Mutating a nanobody against a Lactobacillus DUF1508 protein

The target was the DUF1508 domain-containing protein from Lactobacillus sp. KimC2, possibly a single domain of it: MTTKSKYLIQVTDSENNKVYFEREEKWRLYFSSALFIAKLFDTYEEAEKTAKVVKKSVRKTSKVEITYTKEEKC

The starting nanobody, numbered sequentially along its chain, was: QVQLVESGGGLVQAGGSLRLSCAASGSTDGDNDMGWYRQAPGKERELVAAISSGGIAYYADSVKGRFTISRDNAKNTVYLQMNSLKPEDTAVYYCNFDLYRISGNEIRLKRYWGKGTPVTVSS

Here is the predicted structure of the unmutated complex.
């Protein structure tokens, strides 16, 4: 069995609410609380590049983290 | 385990409508998303629409404005209303149930799939 990890960017505000980075479009960043909408990155390095952009765009009190998924076979 | 039962597919003329339904049963407790994917012969399976348990919906660009996804959480059932159907919508449509477990910075994902319901749109 082979599982493939994908990386995504999670933003947690000071009240512990979580949203995920969805996309950048026309120089705006979009986020969603729905996980399936989150942009998935194939490598940590690609996610890290975008996470740096996200950090500059969110409030300083928000925490930006790279999270990964692991698909389990059913 | 989760079992998915799809219904509502068939043959329809271009411009027509169909409504797909999919009921999930079994071990469905937890954070989850439901959705519809489709696969035409010789093509990769593609996301058509998905909806979170909180009602946040997503649509592929090719179906925006024509398709509407909804869910009834009490019945663990997702619906896809397909209007203004085109021959390029012809595919086998698969119901999807994604169950999440979040622990720290890891998201464990179990993906469940229906057997598929064929949709044919004739010109």
């Amino acid at each position: 069995m082979t599982t493939k990890s994908k990386y995504l960017i999670q933003v947690t505000d000071s009240e512990n609410n979580k949203v995920y980075f969805e996309r950048e479009e026309k120089w705006r960043l979009y986020f969603s609380s729905a996980l399936f909408i989150a942009k998935l990155f194939d490598t940590y390095e690609e996610a890290e590049k975008t996470a740096k952009v996200v950090k500059k765009s969110v409030r300083k009190t928000s925490k930006v983290e790279i999270t990964y998924t692991k698909e389990e076979k059913c | 385990q989760v079992q998915l039962v799809e219904s509502g597919g068939g043959l329809v003329q271009a411009g027509g409508s169909l409504r797909l339904s999919c009921a999930a049963s079994g071990s469905t407790d937890g954070d989850n998303d439901m959705g519809w994917y489709r696969q035409a012969p010789g093509k990769e399976r593609e996301l058509v629409a998905a909806i979170s348990s909180g009602g946040i919906a997503y649509y592929a660009d090719s179906v925006k404005g024509r398709f509407t996804i909804s869910r009834d959480n009490a019945k663990n059932t997702v619906y896809l209303q397909m209007n203004s159907l085109k021959p390029e919508d012809t595919a086998v449509y698969y119901c999807n149930f994604d169950l999440y477990r979040i622990s720290g910075n890891e998201i464990r994902l179990k993906r469940y799939w229906g057997k598929g319901t064929p949709v044919t749109v004739s010109s």

All structures and mutational effects described here came from computation, and none was measured in an experiment.

1. I56V/Y58D/L109F ranked better than the starting nanobody, which had no reliably modelled binding mode. In the binder's CDR2 loop, Val56 now rested against target Ala34 and Asp58 against target Phe36. In CDR3, Phe109 lay along target Lys70 and Glu71 and formed main-chain hydrogen bonds with Lys70 and Glu72. The three contributions could not be separated here, and the mutant became the parent sequence.

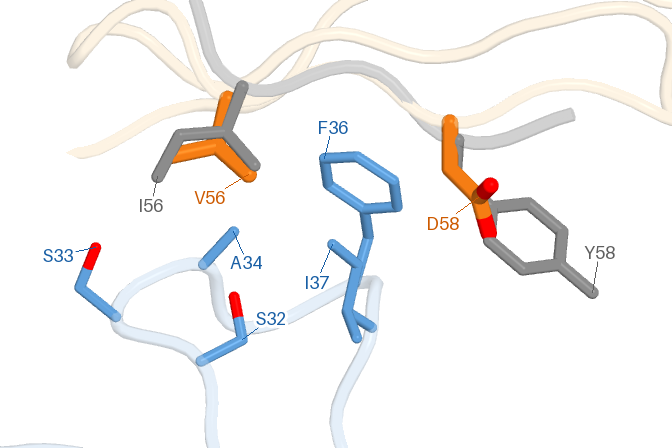
I56V and Y58D are shown near target Ala34, Phe36 and Ile37, with old side chains gray, new ones orange and target residues blue. The close-ups each come from a single predicted structure, whose polar contacts are dashed; the text goes by what most predictions agree on, which may be fewer bonds.

2. Y100W came out behind the parent sequence in the prediction. Tyr100 in CDR3 had contacted target Leu35, whereas the mutant could not be placed with confidence. The larger indole ring may have fitted poorly against this helical part of the target.

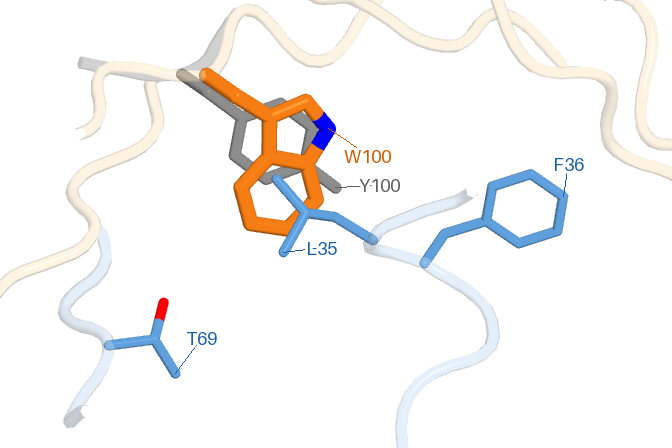
Y100W is shown with target Leu35, Phe36 and Thr69.

3. V56N/K110G/Y112L ranked far worse, and no dependable complex emerged. Binder Val56 had touched target Ala34 and binder Lys110 target Glu72, while Tyr112 in CDR3 had no consistent partner. A polar amide at a nonpolar contact, or a flexible glycine in CDR3, could each have been responsible.

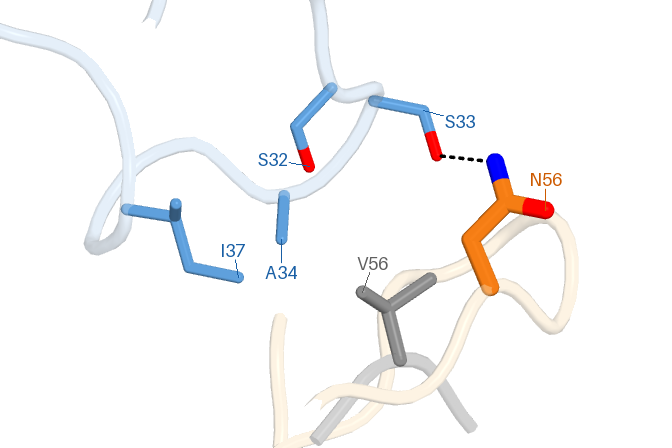
V56N is shown with target Ser33, Ala34 and Ile37.

4. F109L left predicted affinity about unchanged. Leucine kept the main-chain hydrogen bonds to target Lys70 and Glu72 but lost the ring's packing, while binder Arg111 gained contact with target Glu71. This reversion suggested that the ring was dispensable and that the first gain had come from one or both CDR2 mutations. The parent sequence kept Phe109.

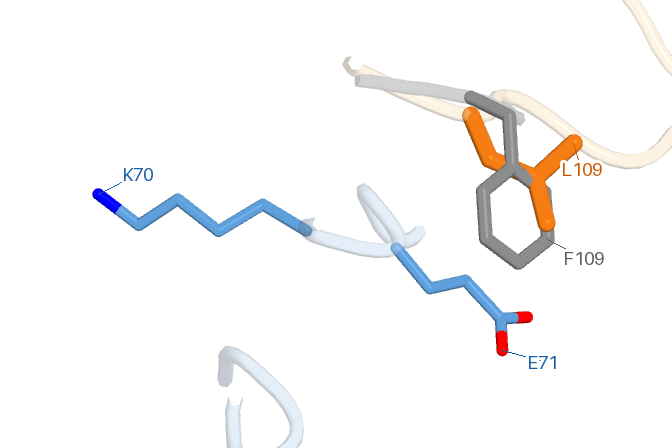
F109L is shown with target Lys70 and Glu71.

5. E106Y was expected to hurt binding greatly. Glu106 in CDR3 had lain against target Tyr68, and with tyrosine the nanobody's placement became uncertain. Aromatic rings can stack, but only with suitable room and orientation, which this site may not have offered.

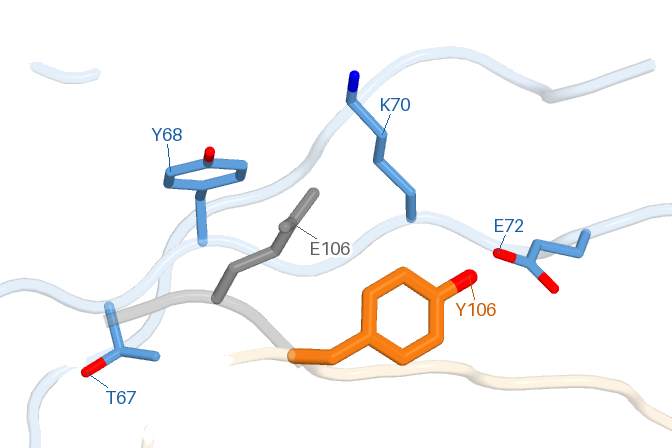
E106Y is laid onto the parent sequence's pose, near target Thr67, Tyr68 and Lys70.

6. D33S/D58Y/N105R/F109Y ranked about level with the parent sequence and was not kept. Ser33 in CDR1 still touched target Phe36 but lacked aspartate's hydrogen bond to its backbone, and binder Ser52 lost contact with target Ala34. Meanwhile, binder Tyr58 added contact with target Ile37, and binder Tyr109 with target Thr69. Arg105 in CDR3 kept its main-chain bond to target Tyr68, reached Thr67 and formed a salt bridge with Glu65. Gains and losses may have cancelled.

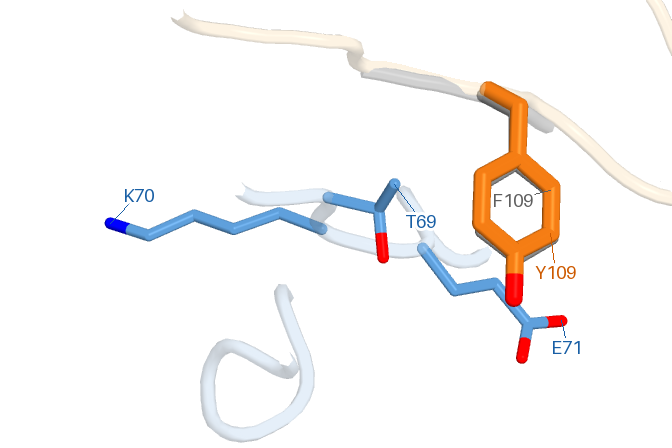
F109Y is shown with target Thr69, Lys70 and Glu71.

7. With S52Y, predicted affinity fell sharply. The small Ser52 of CDR2 had sat against target Ala34 and Phe36, and the mutant had no convincing binding mode. There was probably too little space for a phenol ring.

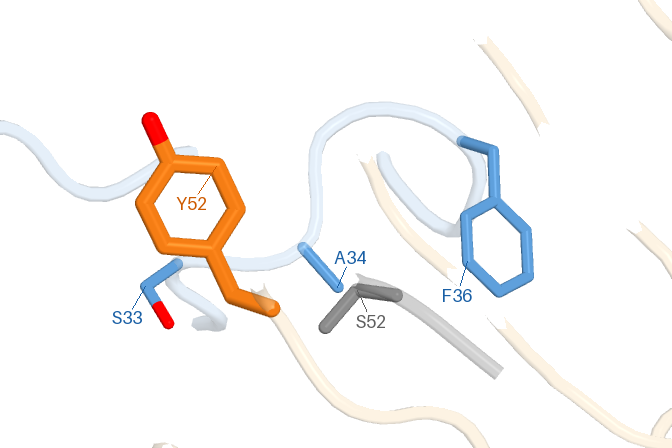
S52Y is shown with target Ser33, Ala34 and Phe36.

8. I51W/D58L/F109N came out far behind in the prediction, with no reliable placement. Binder Ile51 had only grazed target Phe36, binder Asp58 had packed against it, and binder Phe109 had covered target Lys70 and Glu71. Added bulk in CDR2 and lost nonpolar surface in CDR3 were both plausible causes, but neither was isolated.

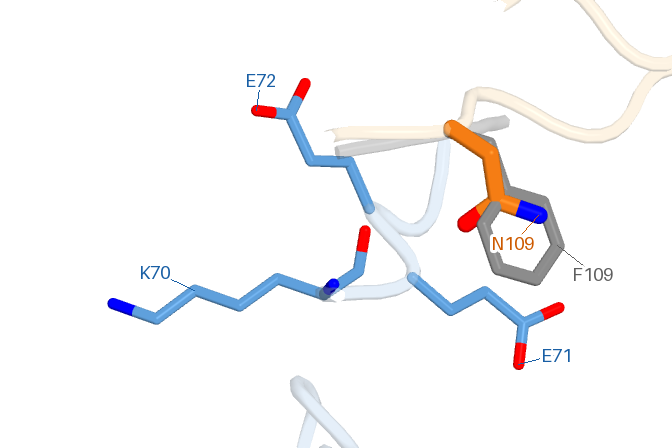
F109N is shown with target Lys70, Glu71 and Glu72.

9. N105D made the modelled interaction much weaker. Binder Asn105 had shared a main-chain hydrogen bond with target Tyr68, which aspartate could in principle also make, yet no well-defined complex remained. Because arginine at this position had reached target Glu65, repulsion between negative charges was a reasonable inference.

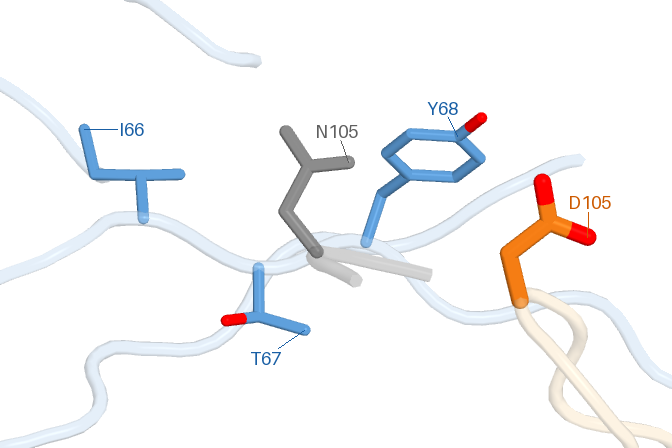
N105D is laid onto the parent sequence's pose, near target Ile66, Thr67 and Tyr68.

10. R111K was expected to help, and it entered the parent sequence. Arg111 in CDR3 had brushed target Glu71 and Cys74, whereas lysine brushed only Glu71. Elsewhere, binder Ser52 lost its contact with target Phe36. The positive charge was conserved, and the contacts did not explain the gain.

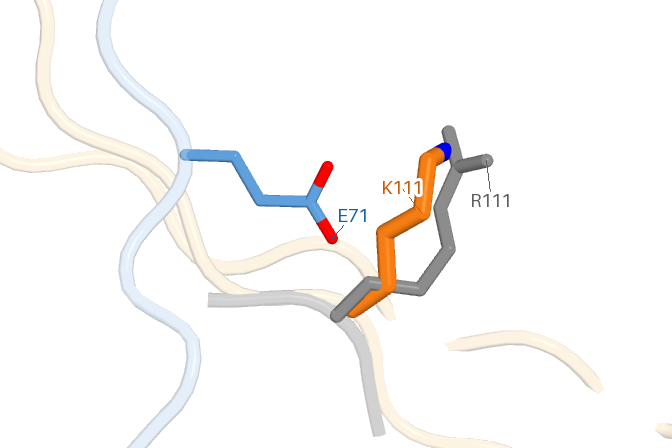
R111K is shown with target Glu71.

11. With D33S/I51L/A57P/D98Q, predicted affinity rose. Binder Ser33 stayed against target Phe36 without aspartate's hydrogen bond, and binder Leu51 grazed that residue as isoleucine had. The binder's Pro57 and Gln98 made new, faint contacts with target Ile37 and Phe36, respectively. Unmutated binder residues also responded: Tyr100 hydrogen-bonded to the backbone of target Phe36, Ser52 regained contact with that residue, and Asp58 reached target Ile37. The loops may have settled more closely around the helix, although no single mutation could be credited. All four were carried forward.

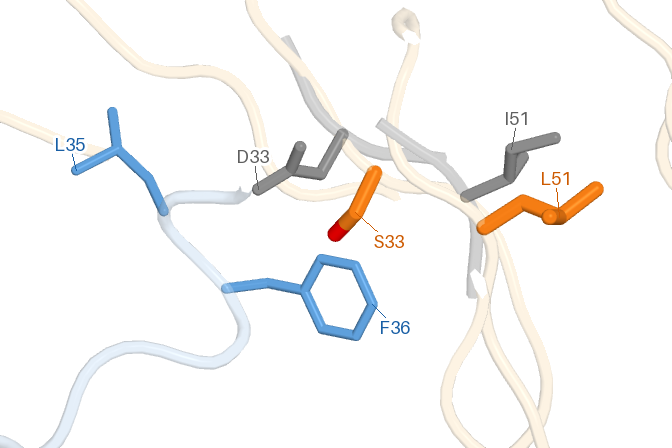
D33S and I51L are shown with target Leu35 and Phe36.

12. K111N ranked worse than the updated parent sequence. Binder Lys111 had by now settled against target Glu71, and asparagine replaced that packing with a hydrogen bond. A long, positive side chain apparently suited this acidic neighbor better than a short, neutral one.

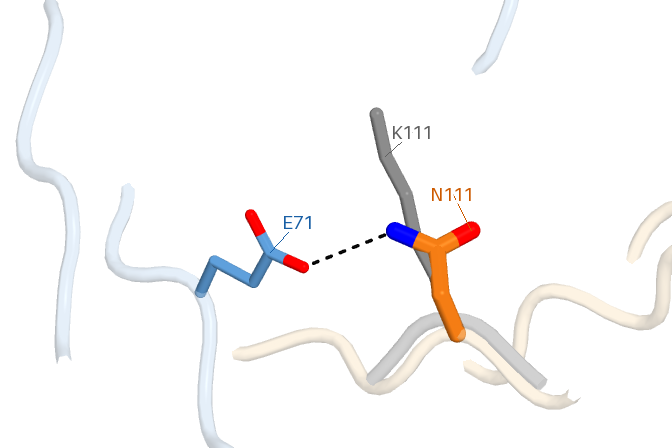
K111N is shown with target Glu71.

13. V56M weakened the modelled interaction greatly. Methionine contacted target Ala34 as valine had, but binder Asp58 now lay close to target Glu22. The longer side chain may have shifted CDR2 and brought these two negative charges together.

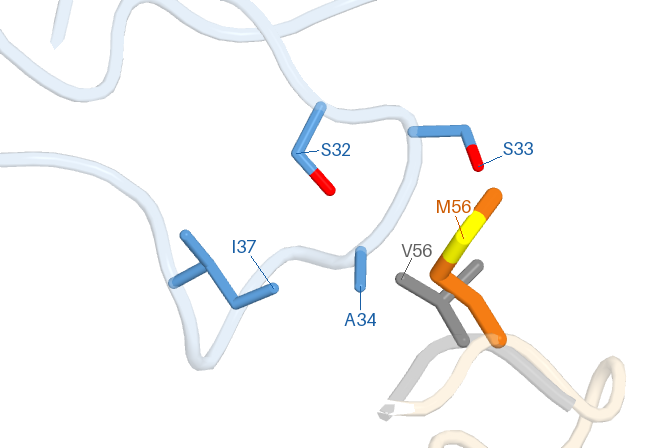
V56M is shown with target Ser33, Ala34 and Ile37.

14. I102F/E106D/I107F/Y112F ranked far worse and could not be positioned reliably. In CDR3, Ile107 had nestled among target Leu8, Leu35 and Thr67 while its main chain bonded to Tyr68 and Lys70. The binder's Ile102 and Glu106 had met target Leu35 and Tyr68, respectively, and its Tyr112 had skimmed target Cys74. Rings in place of the isoleucines might have crowded this largely nonpolar patch, though the other mutations could also have contributed.

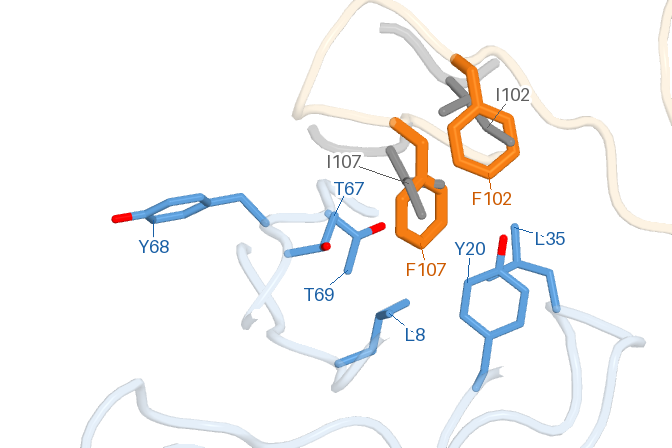
I107F and I102F are shown with target Leu8, Leu35, Thr67 and Tyr68.

15. With F109R, predicted affinity fell steeply. Arginine kept the main-chain bonds to target Lys70 and Glu72 and exchanged the ring's packing for a salt bridge with Glu71. Binder Asn105 also gained a hydrogen bond to the backbone of target Ile66. Lost packing alone could not explain the fall, since leucine had been tolerated without it. The cost of removing water from a charged group, in an already basic stretch of CDR3, was one possibility.

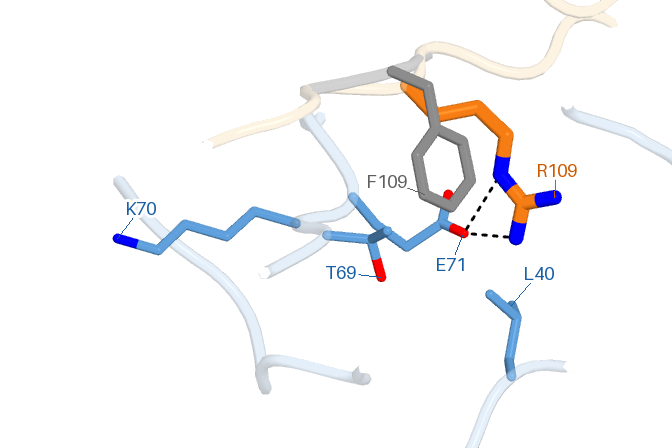
F109R is shown with target Leu40, Thr69, Lys70 and Glu71.

16. P57I came out about even in the prediction and was not adopted. Pro57 in CDR2 had made only marginal contact with target Ile37, and isoleucine found no lasting partner, so this side chain seemed to matter little.

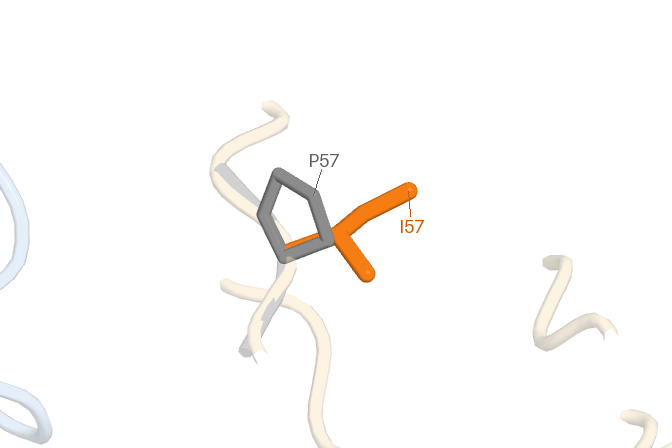
P57I is shown with no target residue near enough to be drawn.

The best design was mutant 11, which ranked far better than the start and had a moderately confident predicted interface. It carried D33S/I51L/I56V/A57P/Y58D/D98Q/L109F/R111K.

Its sequence was: QVQLVESGGGLVQAGGSLRLSCAASGSTDGDNSMGWYRQAPGKERELVAALSSGGVPDYADSVKGRFTISRDNAKNTVYLQMNSLKPEDTAVYYCNFQLYRISGNEIRFKKYWGKGTPVTVSS

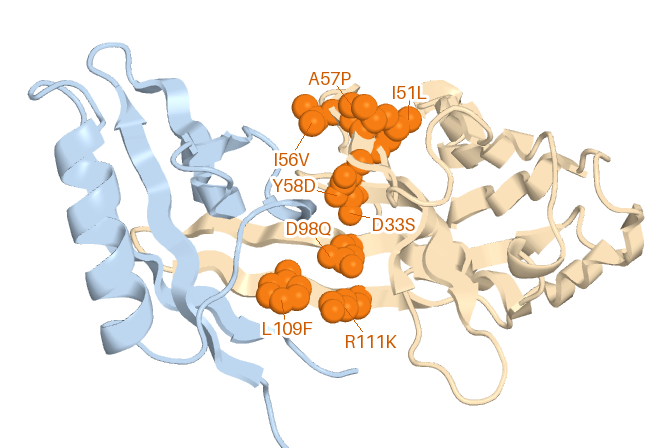
The final complex is shown with the target pale blue, the binder pale orange and side chains that differ from the start as orange spheres.

The predictions favored a binder that engaged two parts of the target. The first, the largely helical stretch from Ala34 to Ile37, was met by binder Ser33, Ala50, Ser52, Val56, Asp58, Tyr100 and Ile102. Here they favored a small residue at 52, compact valine at 56 and tyrosine at 100, while position 57 was more permissive.

The second, the target strand and adjoining loop from Thr67 to Glu72, paired with CDR3 through main-chain hydrogen bonds at binder positions 105, 107 and 109. Binder Ile107 linked the two regions, and binder Arg108 and Lys110 met target Glu72, the arginine through a salt bridge. The predictions favored a non-acidic residue at 105, glutamate over tyrosine at 106, phenylalanine or leucine at 109, and lysine at 111. They disfavored extra bulk at 52, 56 and 100, negative charge at 105 and arginine at 109, even though that arginine formed a salt bridge.